Student: The target is a flavin reductase-like domain-containing protein from Alphaproteobacteria: MSIDPREFRDALGNFATGITVVTTLCHDGNPIGVTINSFASVSLEPPLVLFSLKTDSPLSDFFLTQDHFNICILSETQEKVSNLFAGREENKFDQVEWGFGENGCPSLKGTLAVLECKRAEAHIGGDHTIFVGEVTRIEMEENGGPLLYYKGGYKTF

The starting design is a 72-residue minibinder: QKRVRINPKDIRKIKISIVRIDGREYLYIIILLRDENGNLYYVIIRIDLDDDGDDDDIDFEVSVYYYDYYNQ

This is the structural model for those sequences.
């Protein structure tokens, strides 16, 4: 028995999520990032989180082989940032304010929070790779609301 | 077909990582190259370290990415 892909996507769209940009460095030292809404918490002790990427994406190999990554939780004002890192536009990091976190990976400015992570184990889930990160540092913003994703569209509250 | 040719003069960096996926360990060899035209690309070799190979072969996968070219 197979599930209709459109029906599956529609059902999943009823589960509202935040939006993140996960970041790391290429092996040449250039920053990379990608918009993800598959973020989830995993564990409190140790503090673990996860996200997933398509396995055949070149980004997956980069995230598998770098020691660290950052998860930037987007604020309500950052819809354009979300679209930028979801697309193929050149020089993405020239179009946003960002700096290096303590772990050396990019941290976007204006976010609600940044989770600095050490790469832990990865897992295969069908056509995606699941990346587990151990959170080593947290930076949080006191004000602002989240950028949300619901039924294929951005929302705020 | 699976042959990837590397000019030694193009090599800029080689990094080796051990990566654990679903409890299996893989050796990744990441080779950063810049060709004569200035194009940056990667050759990534993945070797399954847990392969007990009754077929007498070491299985590995090779990927080539032209990352910087598509971001310009």
């Amino acid at each position: 028995m197979s599930i209709d892909p459109r029906e599956f996507r529609d059902a999943l769209g009823n589960f509202a999520t935040g939006i993140t940009v996960v970041t790391t460095l290429c092996h040449d030292g250039n920053p990379i990032g990608v918009t993800i809404n598959s973020f989830a918490s995993v564990s409190l002790e140790p503090p673990l989180v996860l996200f997933s990427l398509k396995t055949d994406s070149p980004l997956s190999d980069f995230f598998l082989t770098q020691d660290h990554f950052n998860i930037c939780i987007l604020s309500e004002t950052q819809e354009k940032v979300s679209n930028l890192f979801a697309g193929r536009e050149e020089n993405k990091f020239d179009q946003v304010e960002w700096g290096f976190g303590e772990n050396g990976c990019p941290s976007l400015k204006g976010t609600l929070a940044v989770l600095e992570c050490k790469r832990a184990e990865a897992h295969i889930g069908g056509d995606h790779t699941i990346f587990v990160g151990e959170v080593t540092r947290i930076e949080m913003e006191e004000n602002g609301g989240p950028l949300l994703y619901y039924k294929g569209g951005y929302k705020t509250f | 077909q699976k042959r990837v040719r590397i000019n030694p003069k193009d090599i800029r960096k080689i990094k080796i990582s051990i990566v654990r996926i679903d409890g299996r360990e893989y050796l990744y060899i990441i080779i950063l190259l810049r060709d004569e035209n200035g194009n940056l690309y990667y050759v990534i070799i993945r070797i399954d370290l847990d392969d007990d190979g009754d077929d007498d072969d070491i299985d590995f996968e090779v990927s080539v990415y032209y990352y910087d070219y598509y971001n310009q």

How does it sit?

Tutor: All structures and binding effects here are computed predictions rather than measurements. The binder lays its strands across the target's helical Asp61, Phe62, Leu64 and Thr65. On one side, binder Ile21 and Asp22 meet the target strand from Ala122 to Ile124. On the other, binder Tyr42 and Tyr67 reach the region around target Cys26 and His27.

Student: The first round is p.Tyr42Trp. The tyrosine touches target His27 and Phe62 and hydrogen-bonds to the Asp28 backbone. What happens?

Tutor: Predicted binding is essentially unchanged, so the starting design stays. Tryptophan contacts target Cys26, His27, Asp28 and Phe62, its broader packing perhaps offsetting the lost hydrogen bond.

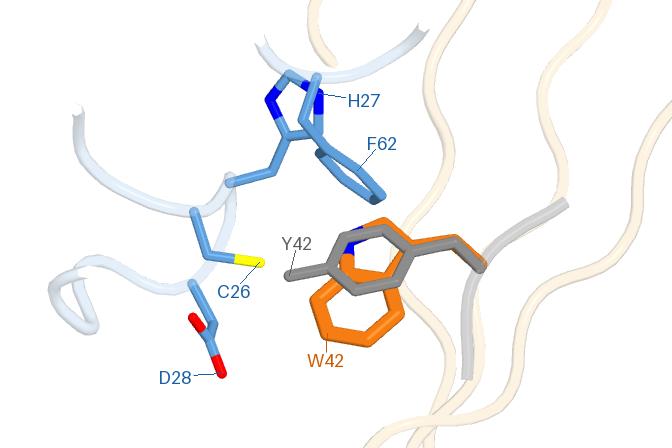
Binder p.Tyr42Trp, with the old side chain gray, the new one orange, and target Cys26, His27, Asp28 and Phe62 blue. The close-ups each come from a single predicted structure, whose polar contacts are dashed; the description keeps to bonds found in a majority of the models.

Student: What about p.Ser63Lys, p.Tyr70Val and p.Asn71Phe? The serine grazes target Asp61, and the others graze target Glu90.

Tutor: Predicted affinity is higher, making this the best design so far. Lys63 forms a salt bridge with target Asp61, Val70 lies near target Phe62, and Phe71 rests on target Cys26 and Ile32. Charge pairing and nonpolar contact could both contribute.

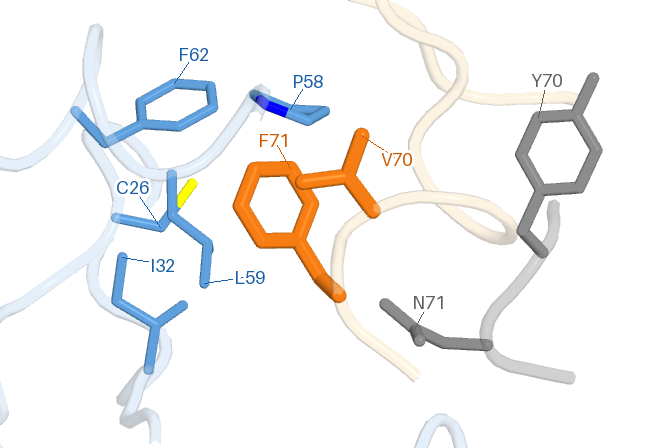
Binder p.Asn71Phe and p.Tyr70Val near target Cys26, Ile32 and Phe62, with the old binder overlaid on the new pose.

Student: And p.Tyr42Trp on this background, where the tyrosine still has its original contacts?

Tutor: Now it is predicted to be beneficial, and it is kept. The indole touches the same target residues as before, so its contacts don't explain the difference. A mutation's value can depend on the surrounding sequence.

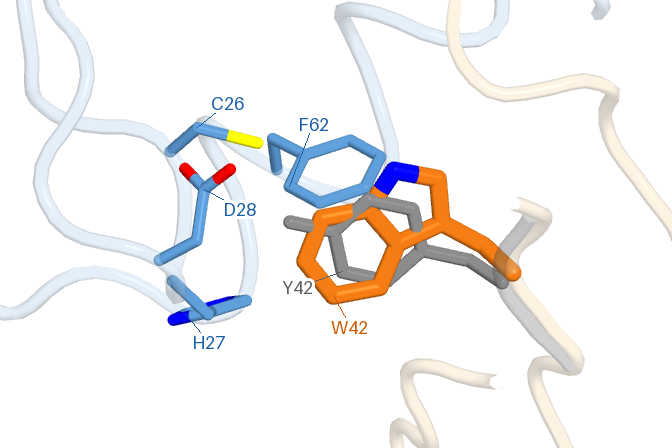
Binder p.Tyr42Trp beside target Cys26, His27, Asp28 and Phe62.

Student: Next come p.Asp22His, p.Tyr28Asn and p.Leu32Met. Asp22 hydrogen-bonds to target Ala122, His123 and Ile124, Tyr28 touches target Thr65, and Leu32 skims target Asp28.

Tutor: Predicted binding is greatly reduced, and the set is dropped. The binder cannot be placed reliably, so there are no new contacts to interpret.

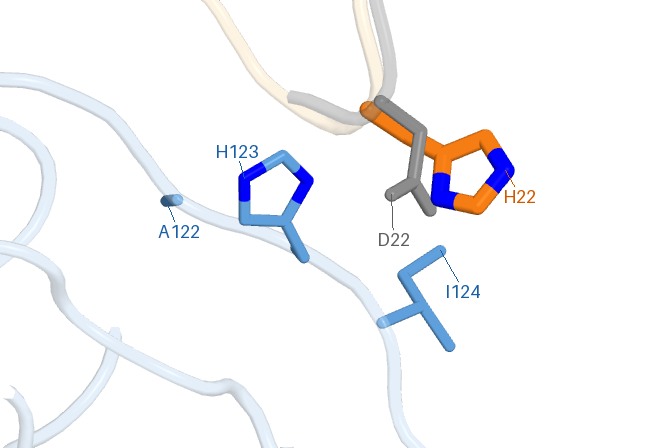
Binder p.Asp22His with target Ala122, His123 and Ile124.

Student: What if p.Asp22Ser alone replaces that hydrogen-bonding aspartate?

Tutor: It is predicted to be neutral, and Asp22 stays. Serine loses target His123 but preserves the bonds to the backbone of target Ala122 and Ile124, suggesting that those matter more.

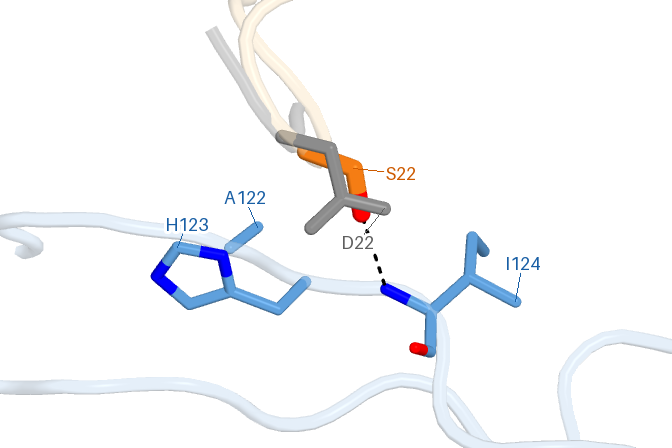
Binder p.Asp22Ser beside target Ala122, His123 and Ile124.

Student: How do p.Lys13Leu, p.Lys15Glu and p.Asp22Leu fare? Both lysines lie against target His27, Lys13 also meets target Asp28, and Asp22 holds the target strand.

Tutor: Predicted affinity is much lower, so none is retained. No dependable pose emerges. Leucine cannot make side-chain hydrogen bonds at position 22, but either lysine mutation could also be responsible.

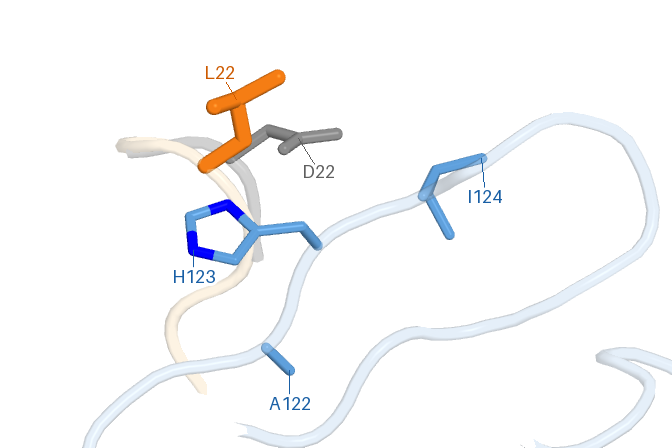
Binder p.Asp22Leu with target Ala122, His123 and Ile124.

Student: Then p.Arg20Glu, p.Asp68Ser and p.Phe71Asn? Arg20 pairs with target Glu121 and bonds to the Ala122 backbone, Asp68 sits near target Glu90, and Phe71 covers target Cys26, Asn30 and Ile32.

Tutor: Predicted binding is improved, and all three carry forward. Glu20, Ser68 and Asn71 only brush target Ala122, Glu90 and Asn30, respectively, while binder Tyr28 gains target Asp61 and binder Gln72 gains target Lys92. Relieving repulsion from target Glu90 may outweigh the lost contacts, though that change isn't isolated.

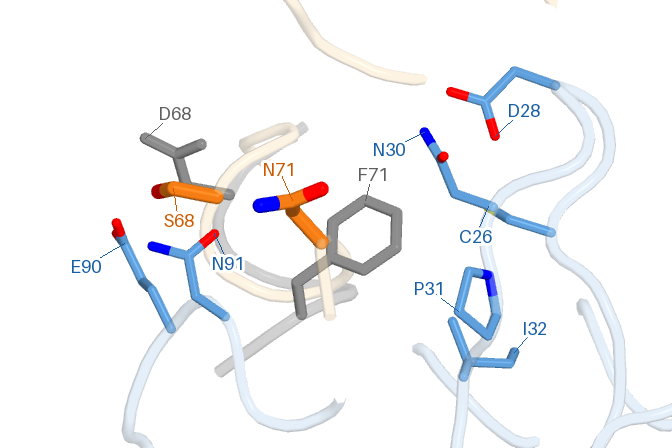
Binder p.Phe71Asn and p.Asp68Ser near target Cys26, Asn30, Ile32 and Glu90.

Student: What of p.Lys63Tyr and p.Tyr69Met? Lys63 pairs with target Asp61, and Tyr69 leans on target Pro58.

Tutor: The pair is predicted to be deleterious and is discarded. Met69 still meets target Pro58, but Tyr63 hardly reaches target Asp61. The missing salt bridge is the likelier cause.

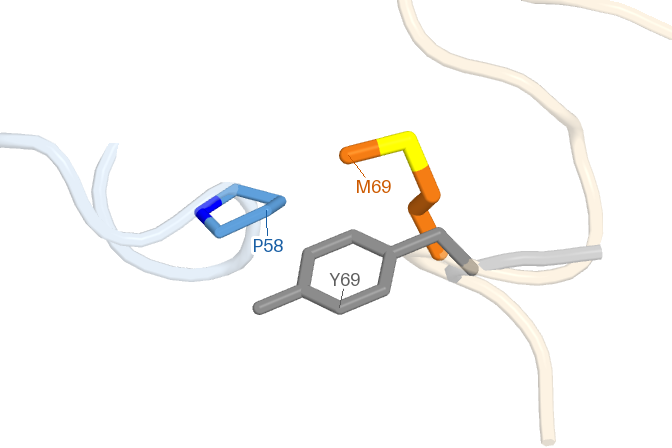
Binder p.Tyr69Met beside target Pro58.

Student: And p.Ile44Val with p.Tyr69Asp? Ile44 contacts target Asp61 and Phe62, while Tyr69 has target Pro58.

Tutor: Together they give higher predicted affinity and become the best design so far. Val44 retains target Asp61. Asp69 keeps target Pro58 and adds a salt bridge to target Arg88, and binder Tyr65 gains target Phe62. Either the new charge pair or repacking around the smaller valine might help.

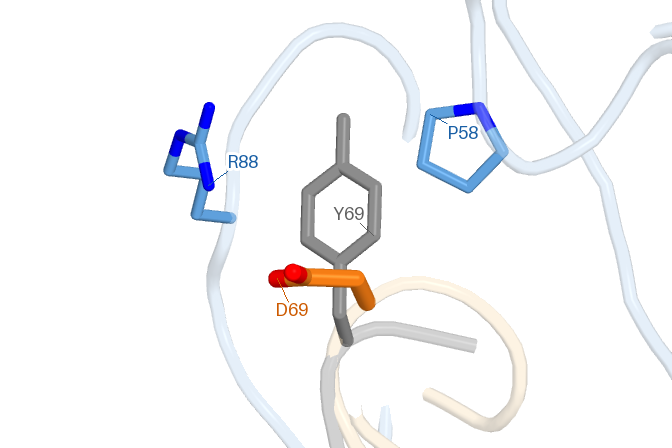
Binder p.Tyr69Asp with target Pro58 and Arg88.

Student: The next round has p.Lys15Leu, p.Val70Trp and p.Gln72Tyr. Lys15 touches target His27, Val70 now sits against target Phe62, and Gln72 makes backbone hydrogen bonds with target Asn91 and Lys92.

Tutor: Predicted binding is sharply reduced, so they are set aside. Leu15 keeps target His27, and Trp70 spreads over target Ile32, Pro58, Leu59 and Phe62, but Tyr72 has no lasting contact. The bulky rings may dislodge the binder's tail despite the added packing.

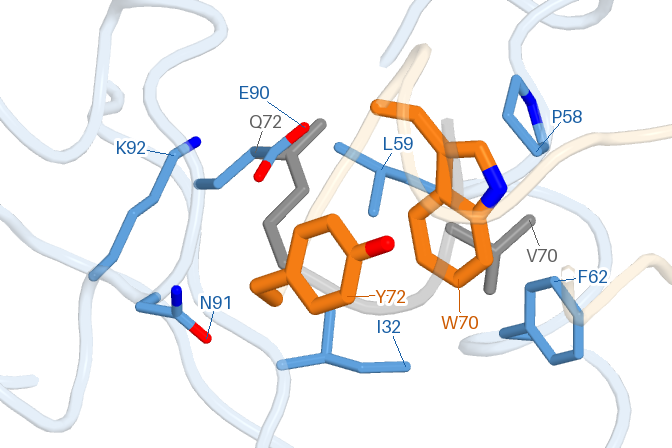
Binder p.Gln72Tyr and p.Val70Trp near target Ile32, Pro58, Phe62, Asn91 and Lys92.

Student: How about p.Glu20Met, p.Val70Glu and p.Asn71Gln? Glu20 grazes target Ala122, Val70 meets target Phe62, and Asn71 now touches target Cys26 and hydrogen-bonds to target Asp28.

Tutor: These are predicted to be strongly deleterious and are not kept. Met20 remains peripheral, Glu70 loses target Phe62, and Gln71 gives up the asparagine's contacts. A carboxylate probably suits that nonpolar patch poorly, though position 71 may share the blame.

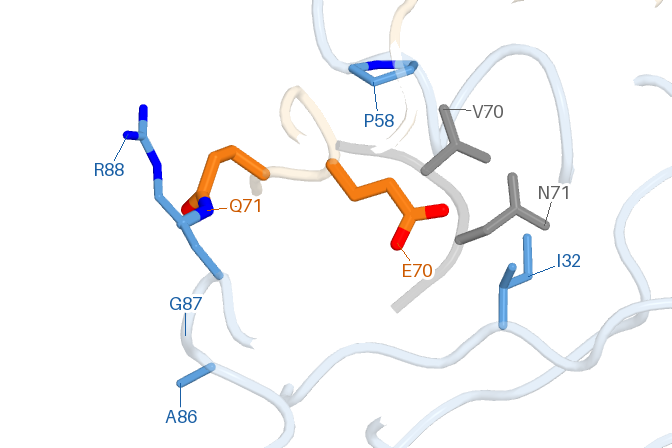
Binder p.Asn71Gln and p.Val70Glu near target Ile32, Pro58 and Gly87, with the old binder overlaid on the new pose.

Student: Consider p.Lys15Gln, p.Val19Trp and p.Ile21Leu. Lys15 touches target His27, Val19 contacts target Leu64 and Thr65, and Ile21 nestles against target Leu64 and Ala122 through Ile124.

Tutor: Predicted affinity is far lower, and the best design so far stands. Gln15 makes only glancing contact, Leu21 keeps the same partners, and Trp19 leaves target Leu64 while reaching target Gln66, Asp67 and Arg119. The binder shifts, possibly because tryptophan is too large there.

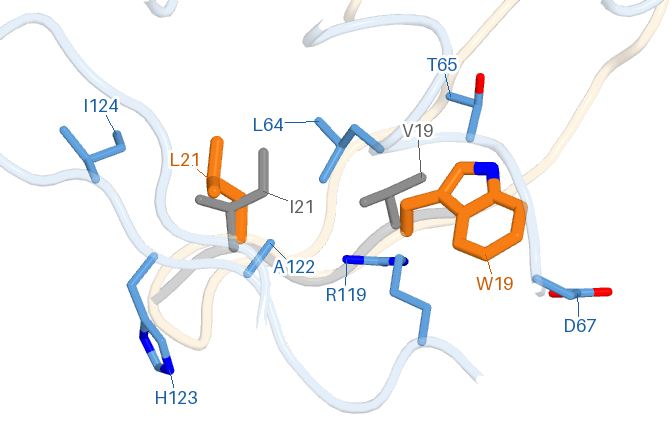
Binder p.Ile21Leu and p.Val19Trp among target Leu64, Thr65, Arg119 and Ala122 through Ile124.

Student: What follows from p.Val19Leu, p.Tyr28His and p.Ile30Asn? All three old residues touch target Thr65, and between them they cover target His27, Asp61, Phe62 and Leu64.

Tutor: A large reduction in predicted binding rules this set out. Without a trustworthy pose the cause is uncertain, but more polar side chains may weaken the face that covers the target helix.

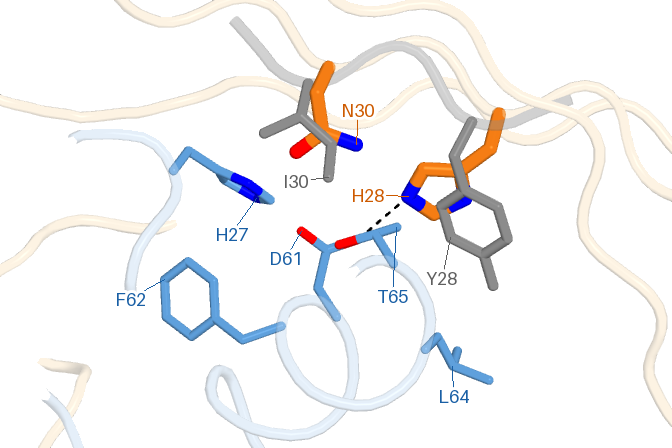
Binder p.Ile30Asn and p.Tyr28His with target His27, Asp61, Phe62, Leu64 and Thr65.

Student: And p.Asp22Ser with p.Asp57Tyr? Asp22 still bonds to the target strand, while Asp57 has no stable target contact.

Tutor: Predicted affinity is lower, so both aspartates stay. Ser22 again keeps the backbone bonds and loses target His123, and Tyr57 finds no steady partner. Serine's earlier neutrality casts suspicion on position 57, but the background has changed, and the contacts don't settle it.

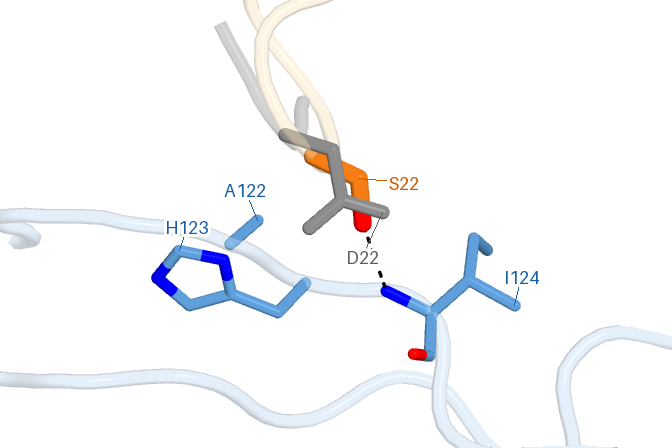
Binder p.Asp22Ser beside target Ala122, His123 and Ile124.

Student: What does p.Val70Tyr do alone, replacing the valine against target Phe62?

Tutor: Restoring the original tyrosine is predicted to be highly deleterious, so valine remains. Tyr70 scarcely reaches target Phe62, binder Ile30 loses that residue, and binder Val44 loses target Asp61. A compact side chain here probably lets the neighboring strands seat properly.

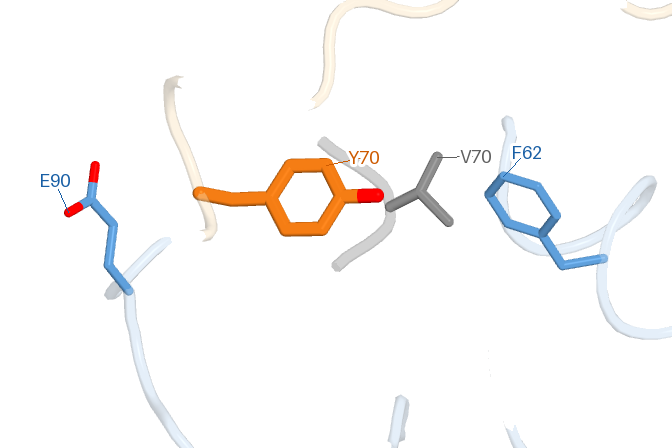
Binder p.Val70Tyr near target Phe62 and Glu90, with the old binder overlaid on the new pose.

Student: And p.Asp69Trp? The aspartate touches target Pro58 and pairs with target Arg88.

Tutor: Predicted binding is about the same, and Asp69 stays. Tryptophan keeps target Pro58 without the salt bridge, so that bridge seems dispensable, or the ring's packing compensates.

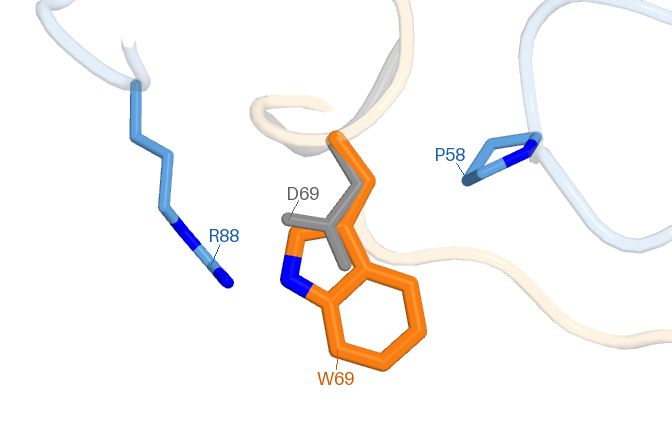
Binder p.Asp69Trp with target Pro58 and Arg88.

Student: Which design is best overall?

Tutor: The one carrying p.Arg20Glu, p.Tyr42Trp, p.Ile44Val, p.Ser63Lys, p.Asp68Ser, p.Tyr69Asp and p.Tyr70Val. Its predicted binding is greatly improved over the start, and its interface is modelled with confidence: QKRVRINPKDIRKIKISIVEIDGREYLYIIILLRDENGNLYWVVIRIDLDDDGDDDDIDFEVKVYYYSDVNQ

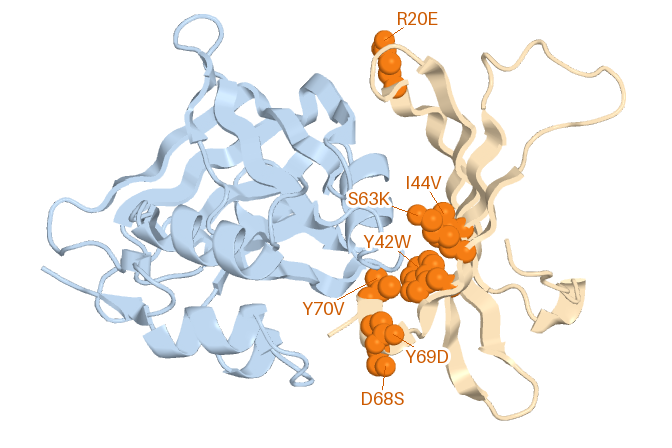
The whole final complex, with the target pale blue, the binder pale orange, and side chains that differ from the start as orange spheres.

Student: So what does this target want from a binder?

Tutor: The predictions favor a largely nonpolar face over target Phe62, Leu64 and Thr65, supplied by binder Val19, Ile21, Tyr28 and Ile30. They also favor compact Val70 against target Phe62 and, in a suitable background, Trp42 beside target Cys26 and His27.

Around that core, the favored design has binder Lys63 and Tyr65 as polar partners for target Asp61, and neutral Ser68 near target Glu90. Hydrogen bonds secure the edges, from binder Asp22 to the target strand and from binder Asn71 and Gln72 to target Asp28, Asn91 and Lys92. Binder position 69 accepts aspartate or tryptophan.

The clearest thing to avoid is tyrosine at binder position 70. With less certainty, because the mutations come in groups, the predictions also disfavor tryptophan or glutamate there, larger residues at 19, histidine or leucine at 22, more polar residues at 28 and 30, and losing the positive charge at 63.